# Substitutions in a nanobody against ribosomal protein uS10

The starting design is a 116-residue nanobody set against small ribosomal subunit protein uS10 from the Terrabacteria group. Every structure and outcome here is computed, and none is measured.

Target sequence: MADKKMRITLRAYDHKLIDQTAEQIVTVAKKSGARVSGPIPLPTKKEIVTILRAVHKYKDSREQFEQRTHKRLIDVEATPKIVEVLTRLDLPAGVEVKVKQS

Starting nanobody: EVKLVESGGGLVQPGGSLRLSCAASGSDSNFDLMGWYRQTPGKQRDLVADILSDGSTEYGDSVKGRFTISRDNTKNTVYLQMNSLKPEDTAVYYCYGKLTLQGRYWGQGTQVTVSS

A model of the two together, with the target as the first chain:
């Protein structure tokens, strides 16, 4: 059993981007021989954003937009080789990544 | 805010040596990867060397055997010992730091000039 693991949390507004990024991380880690769990979807955070719109001739109006924050969880066995490979990996912008090692 | 400050650049004769330093400060300045890129006018930045917190290193082909990268994790500082310098090594040298699965943070650069 590995004594050390890396827990990777991804957050993004774009579900396609977060899934592509998760796949990239998992693929690289598996190619390097790591045991990988996930990506596990976590509950999506929904926010209602209300914007006041000035209607040119008439009184203001309101529009509501739903903003979704998608989350994914990946656990990776954190051998020195795996950490090296993942640290040198470049990821696309637009995905927030948090890493926790145990 | 994270700040990377390079020092040690300057003018040196061919065959000479320089030692560059780069100190990182601020929140999240405990970088997993630190290193150096260089840029000559009209070209993209090229990898010179980098080093992980565990001491694992990577070097650009043109500097292998001549340059040595090291770091002091307690000071969040990376060093580049440049020996047997050639005119082709003339460039602006940029320090960078990177956290695992994050983007790179860059310093402002330091000029190294190798000329007679």
């Amino acid at each position: 059993m590995a004594d050390k693991k890396m827990r990777i949390t991804l957050r993004a507004y774009d579900h396609k981007l977060i899934d592509q990024t998760a796949e990239q991380i998992v693929t690289v880690a598996k190619k390097s021989g790591a045991r990988v769990s996930g990506p596990i979807p976590l509950p999506t955070k929904k926010e209602i954003v209300t914007i006041l719109r000035a209607v040119h001739k008439y009184k203001d109006s309101r529009e509501q937009f739903e903003q979704r924050t998608h989350k994914r969880l990946i656990d990776v066995e954190a051998t020195p080789k795996i950490v090296e490979v993942l640290t040198r990996l470049d990821l696309p912008a637009g995905v927030e990544v948090k890493v926790k090692q145990s | 805010e994270v700040k990377l400050v390079e020092s040690g650049g300057g003018l040196v004769q061919p065959g000479g040596s320089l030692r560059l330093s780069c100190a990182a400060s601020g929140s999240d300045s405990n970088f997993d990867l630190m290193g150096w890129y260089r840029q000559t006018p009209g070209k993209q930045r090229d990898l010179v060397a980098d080093i992980l917190s565990d001491g694992s290193t990577e070097y650009g082909d043109s500097v292998k055997g001549r340059f040595t990268i090291s770091r002091d994790n307690t000071k969040n500082t990376v060093y580049l010992q440049m020996n047997s310098l050639k005119p082709e090594d003339t460039a602006v040298y940029y320090c960078y730091g990177k956290l695992t699965l994050q983007g790179r943070y860059w310093g402002q650069g330091t000029q190294v000039t190798v000329s007679s």

Numbering runs sequentially along each chain, with no antibody scheme. The binder's Leu33 (CDR1) and Leu52 (CDR2) pack against the target's helical Thr87 and Arg88, with Leu52 also reaching Glu84. Asp50 and Glu58 in CDR2 form salt bridges to that arginine.

In CDR3, Leu101 sits among target Ile8, Ile25, Leu86, Leu91, Val97 and Val99. Thr100 packs on target Leu86 and Thr87 and hydrogen-bonds to the latter. Lys98 hydrogen-bonds to the target backbone at Thr87 and Leu89, Gln102 does so at Val97, and Arg104 pairs with target Asp90.

Each round modifies the incumbent, the best design so far. Substituted residues are always the binder's.

## Round 1: Leu52 to Asn

Against the incumbent, Leu52 to Asn is predicted to be worse. Leucine lies against target Glu84, Thr87 and Arg88, while the variant has no reliable pose. A small polar amide probably covers their carbon atoms less well.

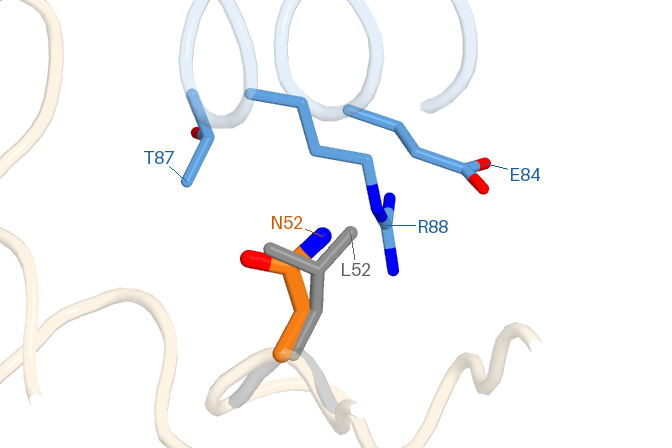
Leu52 to Asn near target Glu84, Thr87 and Arg88, with the old side chain gray, the new one orange and target residues blue. Here and below, any dashes link polar atoms that lie close in one sampled model; the description keeps to bonds found in a majority of the models.

## Round 2: Leu101 to Gly

Following Leu101 to Gly, the complex is predicted to be far less stable. No dependable pose emerges. Glycine has no side chain, so it presumably leaves the target's hydrophobic pocket empty.

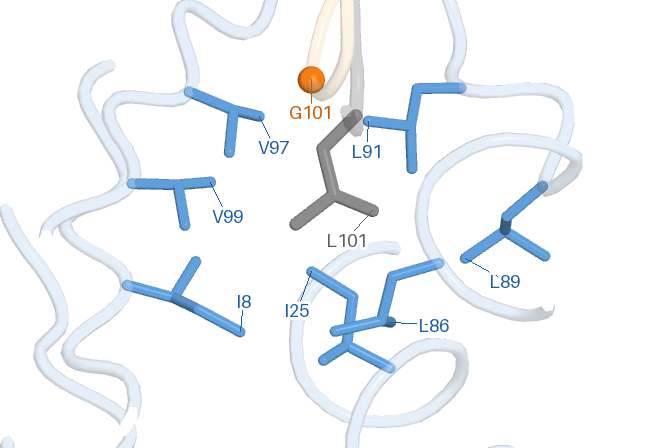
Leu101 to Gly amid target Ile8, Ile25, Leu86, Leu91 and Val97.

## Round 3: Leu33 to Val, Ser56 to Lys

These two substitutions weaken predicted binding, and the pose becomes uncertain. Valine shortens a side chain resting on target Thr87 and Arg88. Ser56 in CDR2 only grazes target Glu84 and Arg88, and a lysine there might repel the arginine. Either change could be responsible.

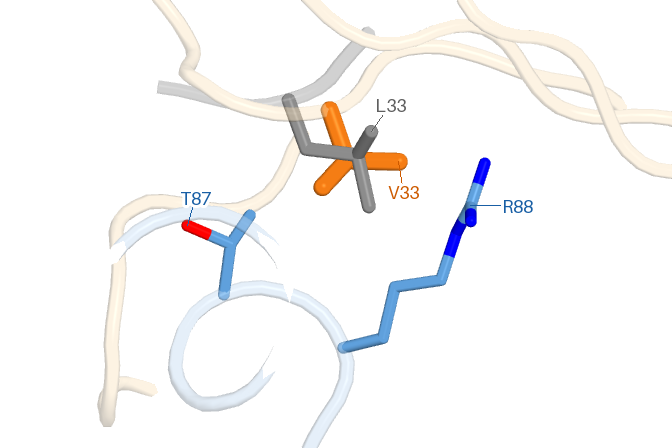
Leu33 to Val beside target Thr87 and Arg88.

## Round 4: Asp50 to Pro, Thr100 to Ile, Leu101 to Gly

This trio comes out far worse than the incumbent in prediction, with no trustworthy pose. Proline removes a charge paired with target Arg88, and isoleucine removes the hydroxyl at position 100. Gly101 is already very costly alone, so the other two cannot be judged.

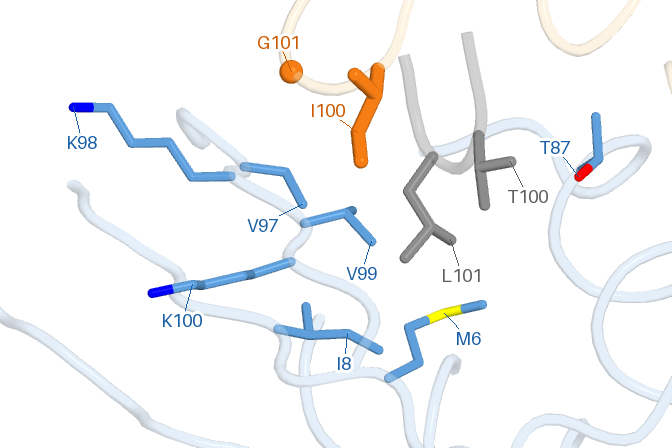
Thr100 to Ile and Leu101 to Gly, laid onto the earlier pose near target Met6, Ile8, Thr87 and Val97.

## Round 5: Leu33 to Met, Thr100 to Tyr

Following this pair, the modelled complex is much less stable and its arrangement is unresolved. Both original residues pack on target Thr87. A longer methionine or a bulky ring may crowd the helix, but the effects are not separated.

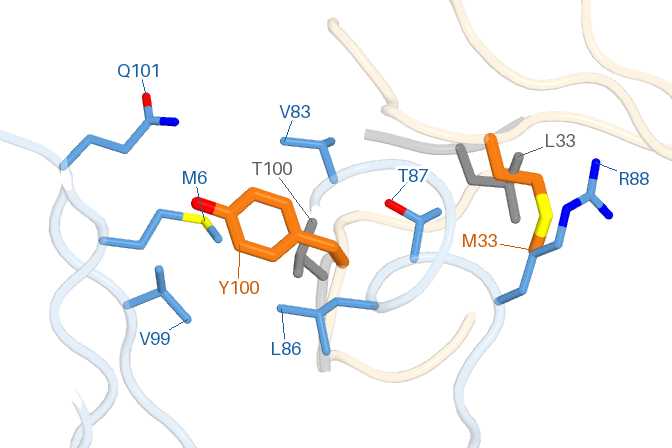
Thr100 to Tyr and Leu33 to Met near target Met6, Leu86, Thr87 and Arg88.

## Round 6: Leu52 to Tyr, Leu101 to Trp

These aromatics sharply weaken predicted binding, and no settled pose results. Both replace leucines that pack closely, one on the target helix and one in the pocket. Excess bulk at either site is a plausible cause.

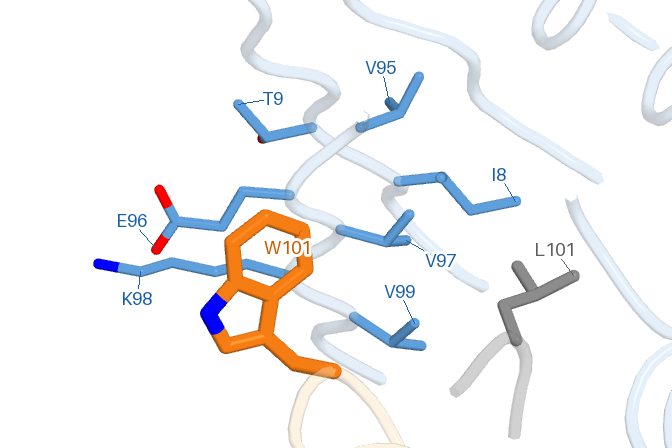
Leu101 to Trp, laid onto the earlier pose near target Ile8, Val95, Val97 and Val99.

## Round 7: Leu33 to Glu

Leu33 to Glu is computed to be far worse than the incumbent. Leucine's packing on target Thr87 and Arg88 gives way to an uncertain pose. Although the arginine is positive, the binder's Asp50 and Glu58 already engage it, and another acid may be repelled or poorly solvated.

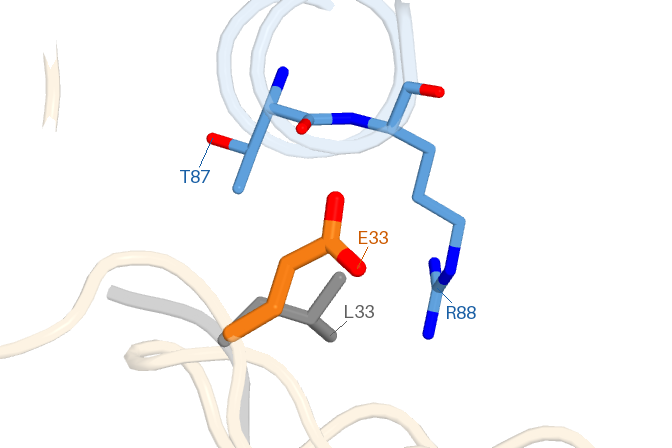
Leu33 to Glu, laid onto the earlier pose beside target Thr87 and Arg88.

## Round 8: Asp32 to Pro, Ser56 to Asn, Thr100 to Ile

Following these substitutions, the complex is predicted to be more stable. Asn56 hydrogen-bonds to target Arg88, which serine only skims. Ile100 gives up the hydrogen bond to target Thr87 but packs on Met6 and Leu86, nonpolar partners that suit it. The binder's Leu101 gains a backbone-to-backbone hydrogen bond with target Leu86. Pro32 in CDR1, like the aspartate, hardly meets target Thr87. No single change can claim the gain, and all three carry forward.

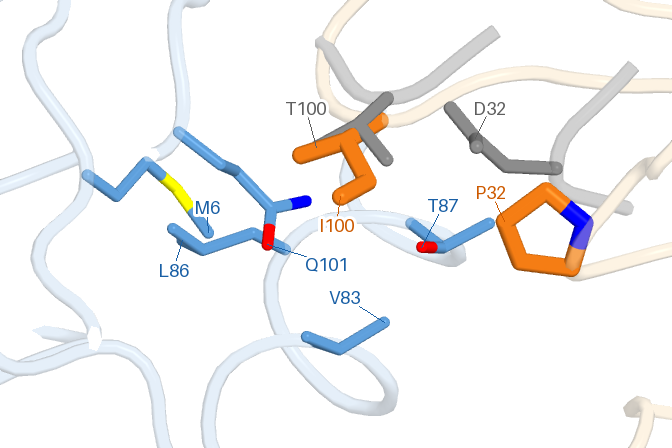
Thr100 to Ile and Asp32 to Pro near target Met6, Val83, Leu86 and Thr87.

## Round 9: Asp50 to Pro, Leu99 to Ala, Leu101 to Phe

This set greatly weakens predicted binding and yields no reliable pose. Leu99 in CDR3 only brushes target Thr87. Losing Asp50's salt bridge to target Arg88, or forcing a ring into the pocket, seems the likelier cause.

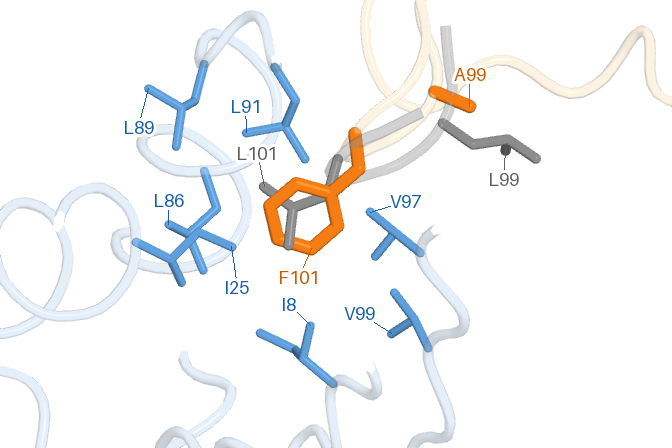
Leu101 to Phe and Leu99 to Ala near target Ile8, Ile25, Leu86 and Leu91.

## Round 10: Leu99 to Pro, Ile100 to Val, Arg104 to Leu

Against the incumbent, these three are predicted to be far worse, with the pose in doubt. Proline may distort CDR3, valine offers less surface to target Met6 and Leu86, and leucine cannot form a salt bridge with target Asp90. Their shares are unknown.

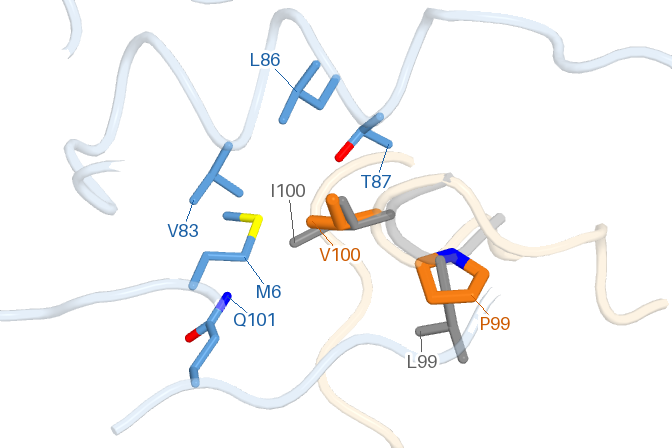
Ile100 to Val and Leu99 to Pro near target Met6, Leu86 and Thr87.

## Round 11: Pro32 to Asn, Lys98 to Leu

Following this pair, the computed complex is far less stable and lacks a credible pose. Pro32 makes little contact, whereas Lys98 hydrogen-bonds to the target backbone at Thr87 and Leu89. Leucine's side chain cannot do that, which may explain the loss.

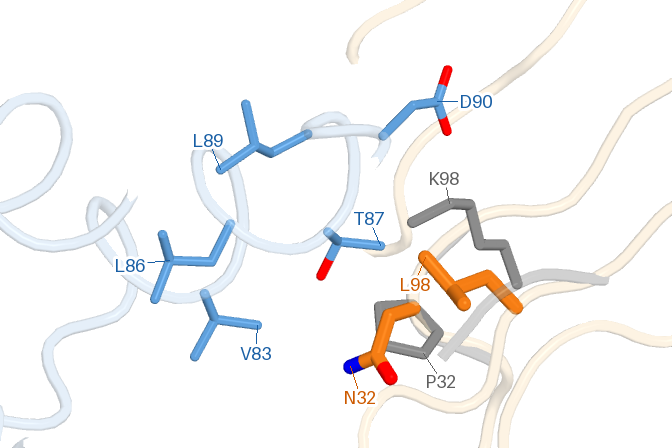
Lys98 to Leu and Pro32 to Asn, laid onto the earlier pose near target Thr87, Leu89 and Asp90.

## Round 12: Ser53 to Met, Gly103 to Pro

These substitutions strengthen predicted binding. Neither position 53 in CDR2 nor 103 in CDR3 holds a lasting target contact before or after, and Leu101 loses its backbone hydrogen bond with target Leu86. Proline might stiffen the loop, but the contacts do not explain the gain. Both carry forward.

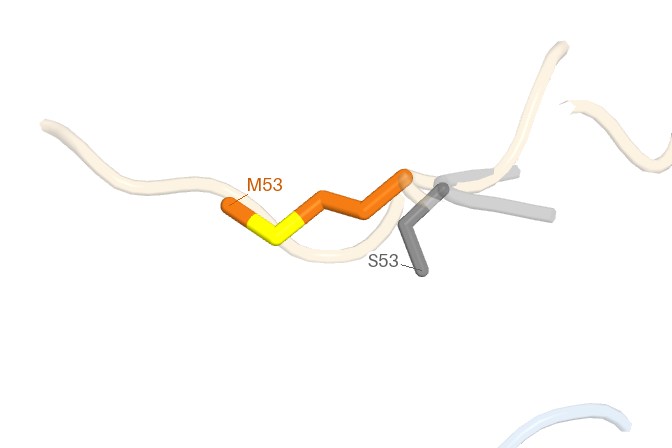
Ser53 to Met, with no target residue close enough to draw.

## Round 13: Leu99 to Arg

Leu99 to Arg is predicted to be better than the incumbent. Both side chains merely graze target Thr87. Elsewhere, the binder's Leu52 picks up packing on Thr87 and its Asn56 hydrogen-bonds to target Glu84, suggesting an indirect effect on how the nanobody sits. Arg99 carries forward.

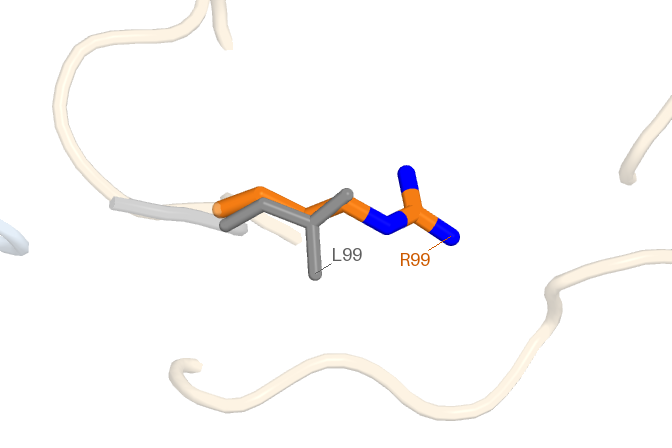
Leu99 to Arg, with no target residue near enough to show.

## Round 14: Leu33 to Ile, Arg104 to Asn

Following this pair, the modelled complex is much less stable. Ile33 still packs on target Thr87 and Arg88, but Asn104 loses the salt bridge to target Asp90, which the binder's Lys98 takes up. Leu52 loses its packing on Thr87 and Arg88, and Asn56 its bond to target Glu84. The missing arginine is a reasonable suspect, though it is not isolated.

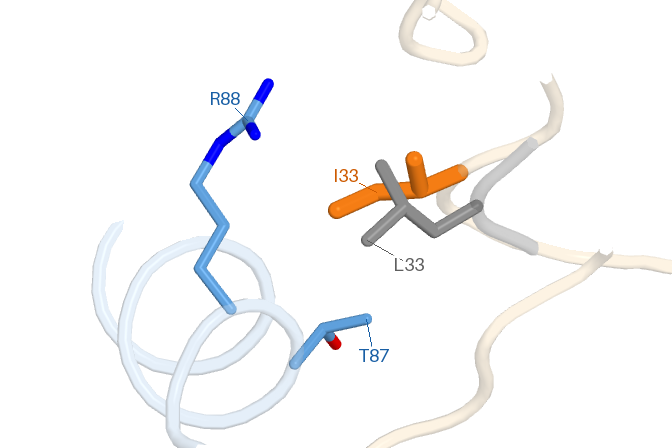
Leu33 to Ile beside target Thr87 and Arg88.

## Round 15: Pro32 to Ala, Lys98 to Leu

These changes markedly weaken predicted binding, leaving the pose uncertain. Leucine again removes the amine that bonds to the target backbone at Thr87 and Leu89. The repeat points toward Lys98, although both variants also replace the lightly contacting Pro32.

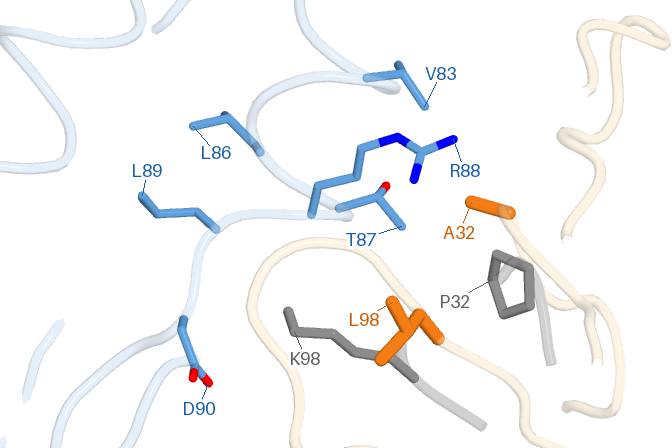
Lys98 to Leu and Pro32 to Ala near target Thr87, Arg88, Leu89 and Asp90.

## Round 16: Leu33 to Gly, Glu58 to Leu

This pair is predicted to be about equivalent to the incumbent, which stays. Gly33 scarcely reaches target Thr87, and Leu58 keeps packing on target Arg88 without the salt bridge. The binder's Leu101 adds packing on target Leu89, while Ile100 loses contact with Thr87. Neither Leu33's bulk nor Glu58's charge appears essential in this combination.

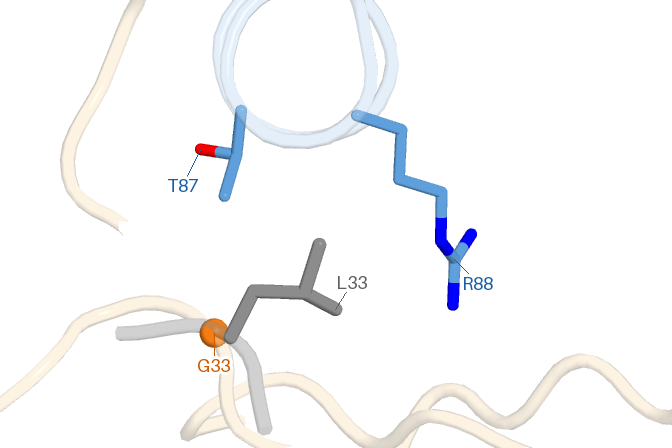
Leu33 to Gly beside target Thr87 and Arg88.

## Round 17: Leu101 to Ile

Following Leu101 to Ile, the complex is predicted to be far less stable. Isoleucine keeps target Ile8, Leu86, Val97 and Val99, and adds Leu89 and a backbone hydrogen bond with Leu86, but loses Ile25 and Leu91. Branching nearer the backbone seems to shorten its reach, so shape appears to matter as well as hydrophobicity.

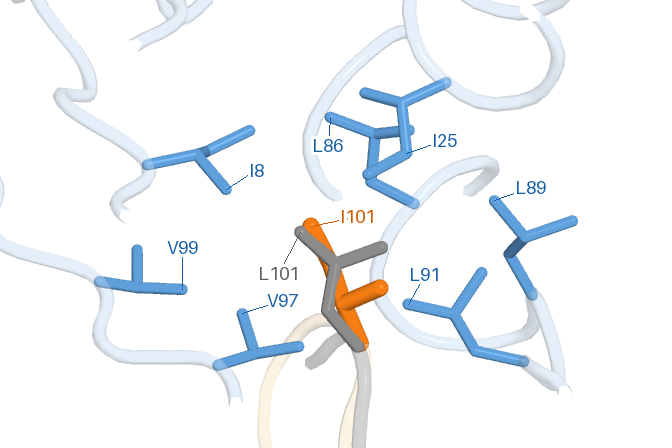
Leu101 to Ile amid target Ile8, Ile25, Leu86, Leu89 and Leu91.

## Round 18: Leu101 to Pro

Leu101 to Pro severely weakens predicted binding, and no dependable pose remains. Proline's short ring probably cannot fill the pocket that leucine occupies, and it also constrains the backbone.

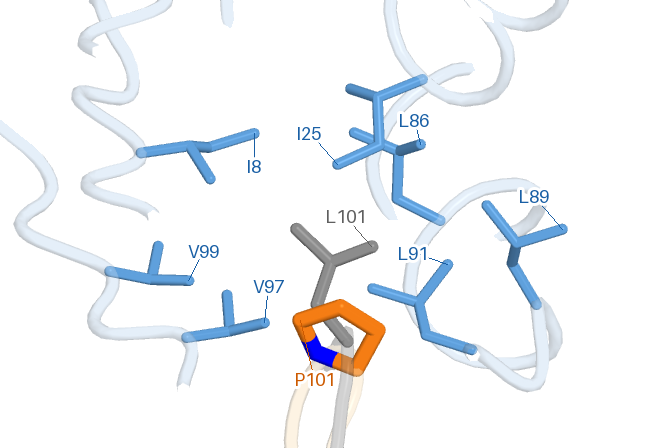
Leu101 to Pro amid target Ile8, Ile25, Leu86, Val97 and Val99.

## The final design

The overall best comes from round 13 and carries Pro32, Met53, Asn56, Arg99, Ile100 and Pro103. It is predicted to be far better than the start, with a confidently modelled interface.

Final nanobody: EVKLVESGGGLVQPGGSLRLSCAASGSDSNFPLMGWYRQTPGKQRDLVADILMDGNTEYGDSVKGRFTISRDNTKNTVYLQMNSLKPEDTAVYYCYGKRILQPRYWGQGTQVTVSS

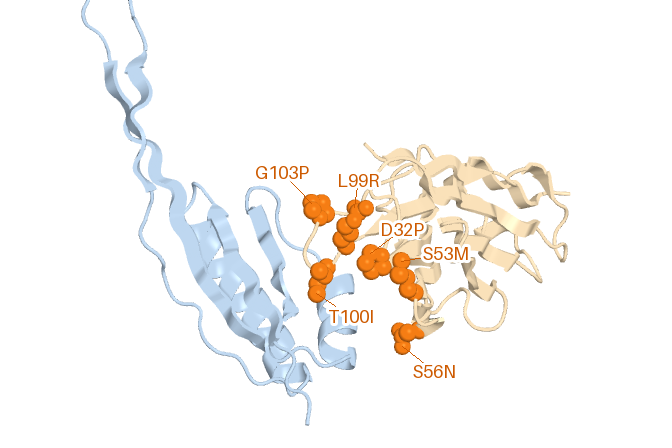
The final complex, with the target pale blue, the binder pale orange and side chains that differ from the start as orange spheres.

## What this target wants

The predictions favor leucine at binder position 101, filling the pocket of target Ile8, Ile25, Leu86, Leu91, Val97 and Val99. Beside it, the best design packs Ile100 on target Met6, Leu86, Thr87 and Val99, and bonds Gln102 to the backbone of target Val97. Lys98 and Arg104 appear worth keeping for the target's backbone at Thr87 and Leu89 and for its Asp90, though neither is changed alone.

Around target Glu84, Thr87 and Arg88, the favored arrangement combines nonpolar Leu52, hydrogen-bonding Asn56 and acidic Asp50. Leu33 and Glu58 contribute contacts but seem more negotiable. Arg99 helps with little direct contact, as does the pair of Met53 and Pro103.

The predictions argue most clearly against glycine, proline or isoleucine at binder position 101, glutamate at 33 and asparagine at 52. Aromatics at 52, 100 or 101 and proline at 50 also fare badly, but only in combinations.